Student: What kind of surface does this nanobody cover?

Tutor: A patch of helix, loop and strand on a YCII-related domain-containing protein from Alphaproteobacteria, where aspartates and glutamates lie among a few hydrophobic side chains. All the structures and outcomes here are computed by prediction, not measured.

Student: Here are the sequences, each numbered straight along its chain, without an antibody numbering scheme.

Target: MTWDGVVREKILPLFIVTMTHPDGDGWGQHVAAHVAFLQRLIVAGKIRVSGPAMGLGKRAGFIIMTVADAEEAGSLIEQDPFAIEGLIDDLTILEWTPMFGSLAGNGD

Starting nanobody: DVQLVESGGGLVQPGGSLRLSCAASESIFRYLAMAWYRQGPGEQRELVAVIYSRGKADYADSVKGRFTISRDNAKNMVYLLMSNLRPEDTAVYYCNRGRGAPWGQGTQVTVSS

Predicted starting complex, target first:
């Protein structure tokens, strides 16, 4: 039973991944490879949506992942060209279960 | 910002052992591969060992069989156990998450008779 009275089998967790990048030339040198990495994960069904995030005073990214747990999210992110080159300053991975709004119950 | 503090270096005789430690100020590294690098006098910094978030490790050929990298994600620590040390292992050792990240001060290892 759900809060809207519609029976749903399961609300699958998503993972919110945020990352920031240091100033300097590294971002520009590796962003094309980073985008290719994201596209491969989108095709594989591991990333729902990705994009730049603003307001932190640094270059930042926001990614919604469809993975089994935070450990899978982390193992995929460590393959990111930005991660390989040491170009991720801050990284957060947060399990998120969308309960309300247009993303709730949309699954796929 | 992430800060990395290397420690455990010192003077040791050939054939000796040392254990280096890397303390991180944040938990970012538990999801990312971490590595030890070294820089000898007049040399470029070279990769020594990598440890992935789930514990798998890779080593430079020059240290395979003698060095062991490990991590403790709960304590935000990375270690390098160095055994059977040789004079050519003399260097400043650094831990880092990758070449593009800021470097710490490192820890000096000197292997001399």
């Amino acid at each position: 039973m759900t809060w809207d009275g519609v029976v749903r089998e399961k609300i699958l967790p998503l993972f919110i991944v945020t990352m920031t990048h240091p100033d300097g030339d590294g971002w520009g040198q590796h962003v094309a490879a980073h985008v290719a990495f994201l596209q491969r994960l989108i095709v594989a069904g591991k990333i729902r949506v990705s994009g730049p995030a603003m307001g932190l005073g640094k270059r930042a990214g926001f990614i919604i992942m469809t993975v089994a747990d935070a450990e899978e999210a982390g193992s995929l992110i460590e393959q990111d060209p930005f991660a390989i080159e040491g170009l991720i300053d801050d990284l957060t991975i947060l399990e998120w279960t969308p309960m309300f709004g247009s993303l709730a119950g949309n699954g796929d | 910002d992430v800060q990395l503090v290397e420690s455990g270096g010192g003077l040791v005789q050939p054939g000796g052992s040392l254990r280096l430690s890397c303390a991180a100020s944040e938990s970012i590294f538990r999801y990312l591969a971490m590595a030890w690098y070294r820089q000898g006098p007049g040399e470029q910094r070279e990769l020594v060992a990598v440890i992935y978030s789930r514990g798998k490790a890779d080593y430079a050929d020059s240290v395979k069989g003698r060095f062991t990298i490990s991590r403790d994600n709960a304590k935000n620590m990375v270690y390098l156990l160095m055994s059977n040390l040789r004079p050519e292992d003399t260097a400043v050792y650094y831990c880092n998450r990758g070449r593009g990240a800021p470097w710490g001060q490192g820890t000096q290892v000197t292997v001399s008779s």

What does R54N do? The binder's Arg54, in CDR2, lies against the target's Glu71 and hydrogen-bonds to its backbone.

Tutor: The modelled interface deteriorates sharply, and no reliable pose emerges. Asparagine is shorter and uncharged, so it probably loses both the reach and the attraction to this acidic helix. The starting design remains the running best.

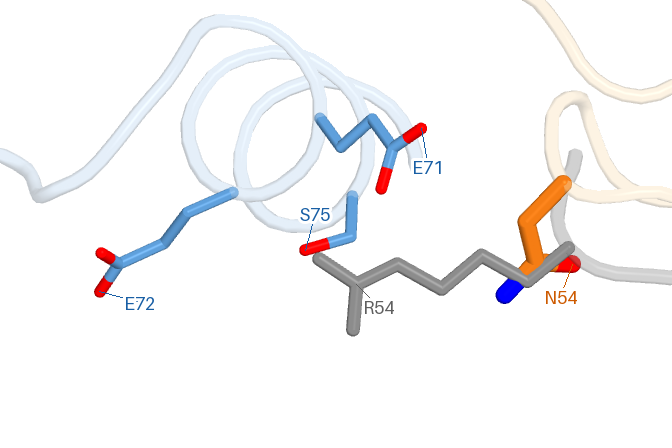
R54N beside the target's Glu71, Glu72 and Ser75, with the old side chain gray, the new one orange and target residues blue. Here and below, any dashes link polar atoms that lie close in one sampled model; the discussion ignores those that don't recur across predictions.

Student: And R97I, in CDR3? Arg97 touches the target's Gly86, hydrogen-bonds to the Ile88 backbone and forms a salt bridge with Asp89.

Tutor: It ranks far worse, with no trustworthy placement of the binder. Isoleucine's side chain can supply neither the hydrogen bond nor the charge pair, which likely explains it.

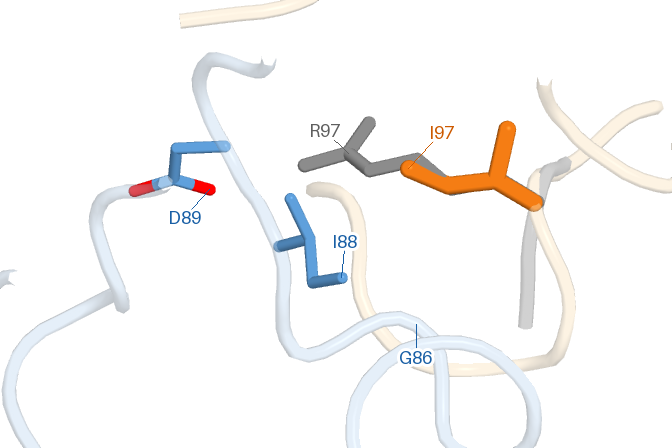
R97I laid onto the earlier design's pose, near the target's Gly86, Ile88 and Asp89.

Student: What about G100R? Gly100, also in CDR3, makes a backbone-to-backbone hydrogen bond with the target's Glu85.

Tutor: The modelled interface improves, and this becomes the running best. Arg100 keeps that bond and adds a salt bridge to the target's Asp25, a hydrogen bond to Gln29, and packing against Gly26, Glu85 and Leu87. The binder's Arg99 also bonds to the Glu85 backbone, though Arg54 loses its hydrogen bond to Glu71. The long side chain seems to use surface that glycine leaves empty.

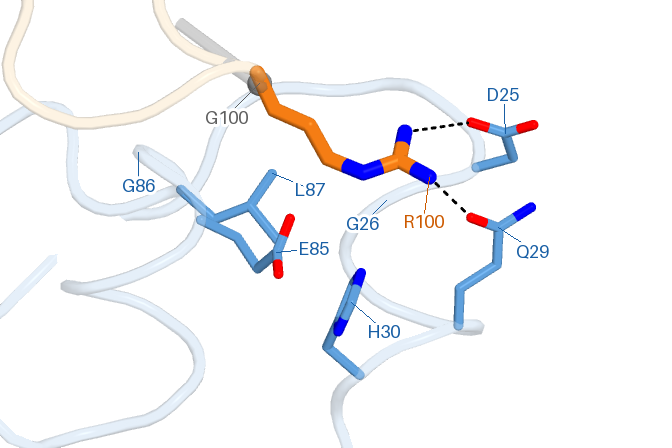
G100R among the target's Asp25, Gly26, Gln29, Glu85 and Leu87.

Student: With Arg100 in place, how does L32R fare? Leu32, in CDR1, rests against the target's Glu78 and Leu91.

Tutor: It outperforms the running best in silico and takes its place. Arg32 still leans on Leu91 and now hydrogen-bonds to the backbone of the target's Ile88 and Asp89. The binder's Ala33 gains contact with Glu78, while Ile28 leaves Asp90 and Leu91. Arginine probably suits the spot because its stem packs while its tip donates to backbone carbonyls.

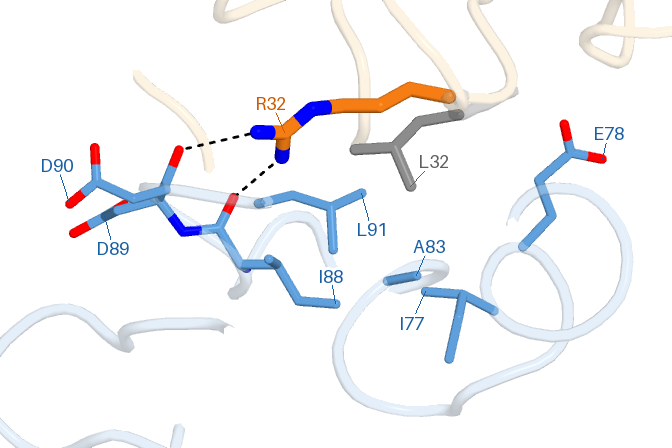
L32R with the target's Glu78, Ile88, Asp89 and Leu91.

Student: Building on both edits, what does A101G do? Ala101, in CDR3, sits against the target's Gly86.

Tutor: That variant ranks far worse. Gly101 only grazes Gly86, and the binder also loses Arg99's bond to Glu85, Arg100's contact with Gly26, and a salt bridge that Arg54 makes with Asp69 in the running best. Removing the methyl group may loosen both the fit and the loop.

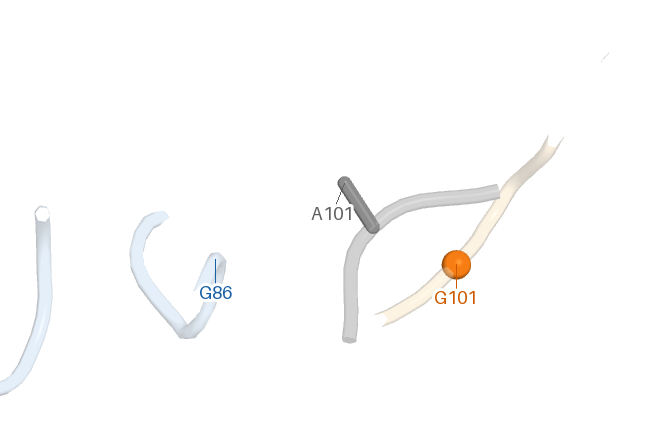
A101G next to the target's Gly86.

Student: And the same swap in CDR1, A33G? Ala33 touches the target's Glu78.

Tutor: It underperforms in silico. Gly33 makes a backbone hydrogen bond to Glu78, but the packing goes, as does the salt bridge from the binder's Arg54 to Asp69. The new bond apparently fails to pay for lost contact and a more flexible backbone.

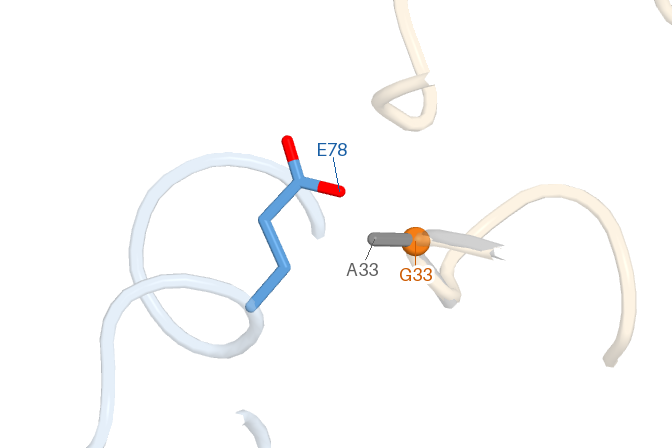
A33G next to the target's Glu78.

Student: How about R54Y? Arg54 now pairs with the target's Asp69 and lies along Glu71, Glu72 and Ser75.

Tutor: The modelled interface deteriorates. Tyr54 packs against Ser75 and Glu78 instead, with no salt bridge, and the binder's Ala33 loses touch with Glu78. Taken with the asparagine result, this suggests the acidic stretch prefers a long, positive side chain.

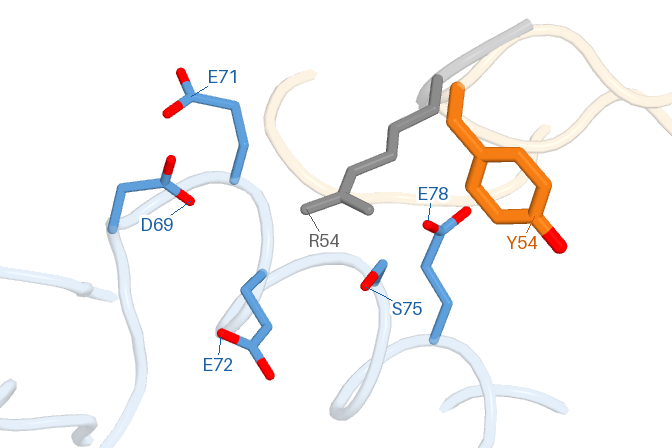
R54Y with the target's Asp69, Glu71, Glu72, Ser75 and Glu78.

Student: What happens with R100E? Arg100 bonds to the target's Asp25, Gln29 and Glu85 backbone, and touches Gly26 and Leu87.

Tutor: It ranks far worse, and the prediction settles on no dependable pose. A negative charge near Asp25 and Glu85 is probably repelled.

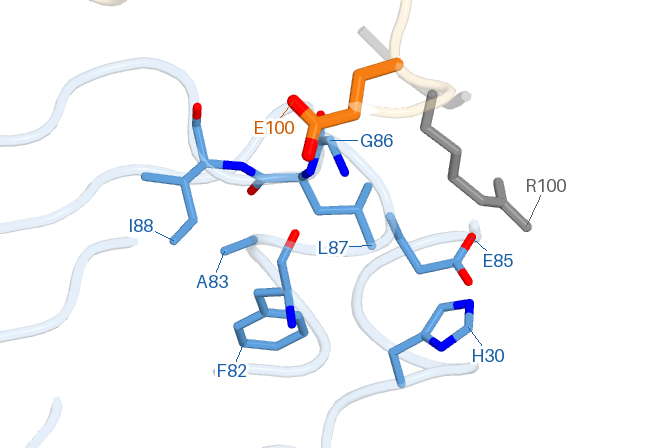
R100E laid onto the earlier design's pose, near the target's His30, Glu85 and Leu87.

Student: And R97K? Arg97 holds the target's Ile88 backbone and pairs with Asp89, and lysine is positive too.

Tutor: The variant underperforms in silico by a wide margin. Lys97 hydrogen-bonds to the backbone of Ile88 and Asp89 but forms no salt bridge. The binder's Arg54 loses Asp69, and its Asp1 sits near the like-charged Asp90. New contacts from Tyr31 to Glu71 and from Arg100 to Glu85 do not make up the difference. I infer that arginine's forked tip matters, since it can serve backbone and carboxylate at once.

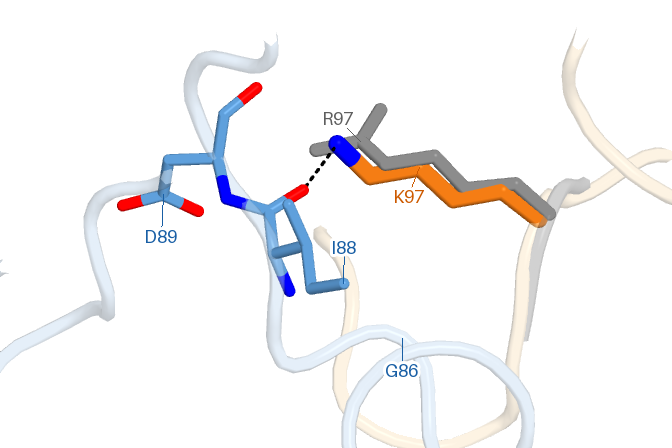
R97K with the target's Gly86, Ile88 and Asp89.

Student: What does R100Y do? It replaces the arginine that reaches the target's Asp25, Gly26, Gln29 and Leu87.

Tutor: It ranks about the same, so the running best keeps Arg100. Tyr100 gives up the Asp25 salt bridge, retains the bonds to Gln29 and the Glu85 backbone, and packs against Gly26, His30, Glu85 and Leu87. Elsewhere in the binder, Arg54 switches from Asp69 to Glu71, Ala101 trades packing on Gly86 for a backbone bond, and Ala33 loses Glu78. Positive charge therefore looks optional here: a large hydrogen-bonding side chain seems to suffice, provided it is not acidic.

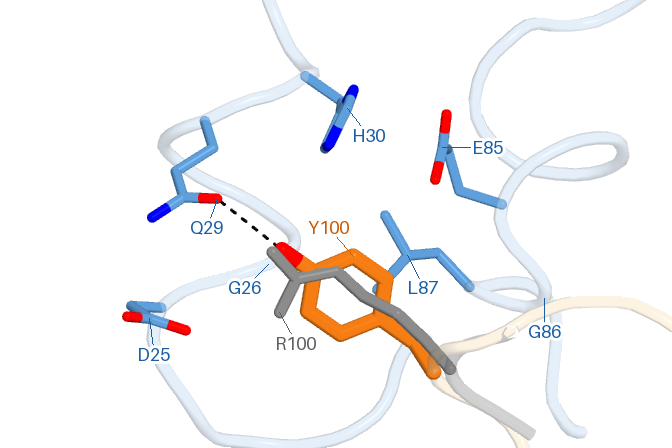
R100Y among the target's Asp25, Gly26, Gln29, His30, Glu85 and Leu87.

Student: What about tyrosine in CDR1, with R32Y? Arg32 bonds to the backbone of the target's Ile88 and Asp89 and leans on Leu91.

Tutor: Here the modelled interface deteriorates badly, leaving no credible pose. A rigid ring with one hydroxyl probably cannot follow arginine's path to both backbone groups.

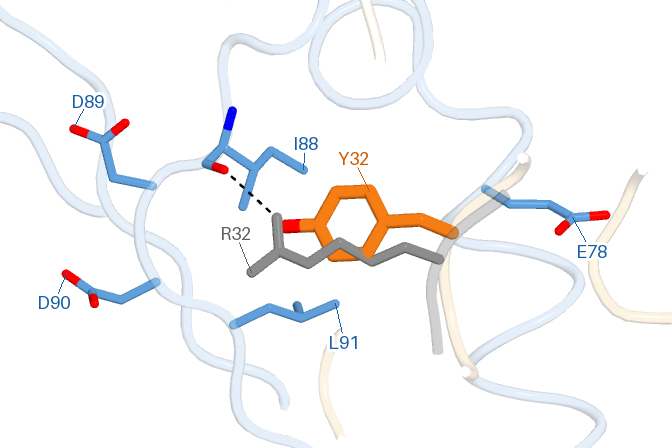
R32Y with the target's Glu78, Ile88, Asp89 and Leu91.

Student: And R32W, replacing the same contacts with Ile88, Asp89 and Leu91?

Tutor: It ranks far worse too, and the binder's position is uncertain. Tryptophan has a hydrogen-bond donor, but it sits in a broad ring system that may not fit.

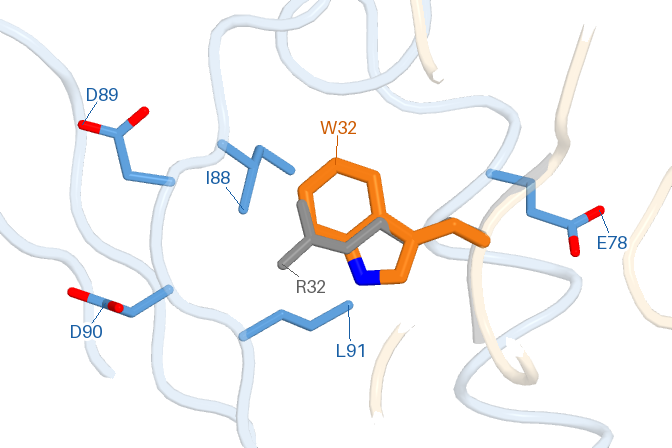
R32W laid onto the earlier design's pose, near the target's Ile88, Asp89 and Leu91.

Student: What comes of A101N? Ala101's contact is with the target's Gly86.

Tutor: A large drop in the ranking, without a convincing pose. Since glycine also fares badly, the position seems to want just a methyl group's bulk, and asparagine may be too large or too polar.

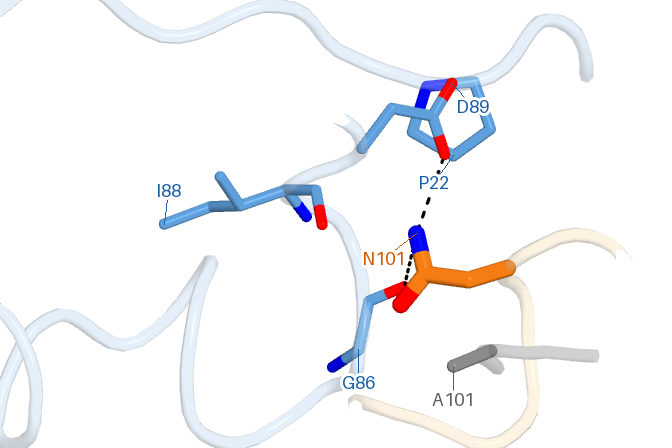
A101N near the target's Pro22, Gly86, Ile88 and Asp89.

Student: How does R32D fare, in place of the arginine that holds the target's Ile88 and Asp89 backbone?

Tutor: It underperforms heavily in silico and yields no reliable complex. Aspartate cannot donate those hydrogen bonds, and it would bring negative charge toward the target's Glu78 and Asp89.

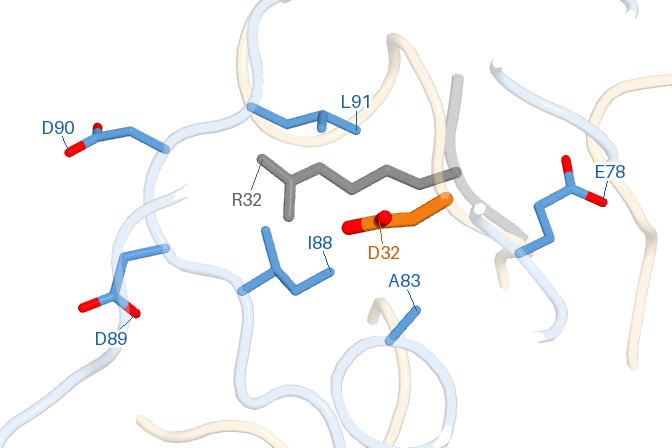
R32D laid onto the earlier design's pose, near the target's Glu78, Asp89, Asp90 and Leu91.

Student: And R32F? Besides its backbone bonds, Arg32 packs against the target's Leu91.

Tutor: The modelled interface deteriorates greatly. Phe32 packs against Ala83, Ile88 and Leu91 but makes neither hydrogen bond. The binder's Tyr31 gains Leu91 and loses Ala70, and Arg54 loses Asp69. Leucine lacks those hydrogen bonds too and is tolerated in the earlier designs, so the ring's shape may add to the cost.

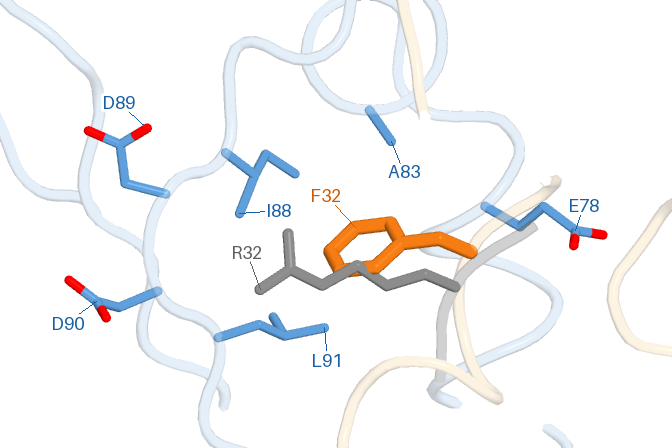
R32F with the target's Ala83, Ile88, Asp89 and Leu91.

Student: What about Y52R? Tyr52, in CDR2, lies against the target's Glu78.

Tutor: It ranks worse. Arg52 still touches Glu78 but forms no salt bridge with it. The contacts do not really explain the drop, though they show that a nearby acid is no guarantee of a charge pair.

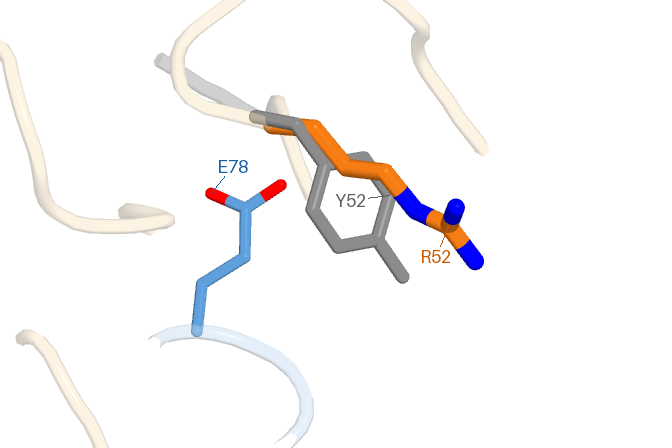
Y52R next to the target's Glu78.

Student: Which design is best overall?

Tutor: The one carrying G100R+L32R. It ranks far better than the start, and its predicted interface is moderately confident.

Final nanobody: DVQLVESGGGLVQPGGSLRLSCAASESIFRYRAMAWYRQGPGEQRELVAVIYSRGKADYADSVKGRFTISRDNAKNMVYLLMSNLRPEDTAVYYCNRGRRAPWGQGTQVTVSS

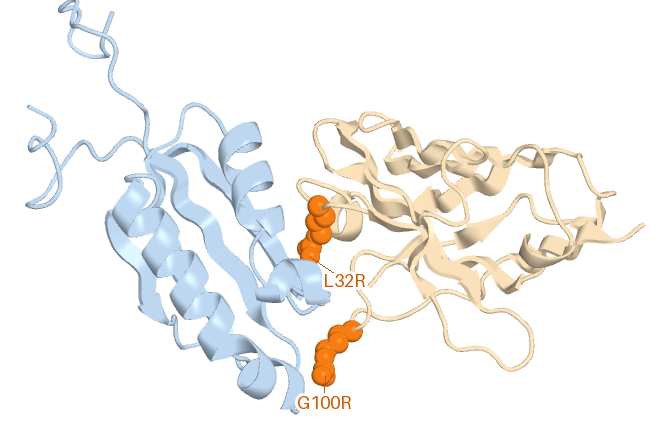
The whole final complex, with the target pale blue, the binder pale orange and the side chains that differ from the start as orange spheres.

Student: So what does this target want from a binder?

Tutor: The predictions favor arginine at binder positions 32 and 97, both gripping the backbone around the target's Ile88, with Arg97 also pairing with Asp89. They favor another arginine at 54, by Asp69 and Glu71. Position 100 does best with a large side chain, arginine or tyrosine, that reaches Gln29 and covers Gly26 and Leu87, while the CDR3 backbone bonds to Glu85. Alanine suits 101, against Gly86, and 33, against Glu78, where the binder's Tyr52 and Ser53 also gather.

They disfavor acids at 32 and 100, aromatic rings at 32, lysine or isoleucine at 97, asparagine or tyrosine at 54, glycine in place of either alanine, asparagine at 101 and arginine at 52. On this acidic surface, positive charge appears to help where the side chain's length and shape bring it to a specific partner.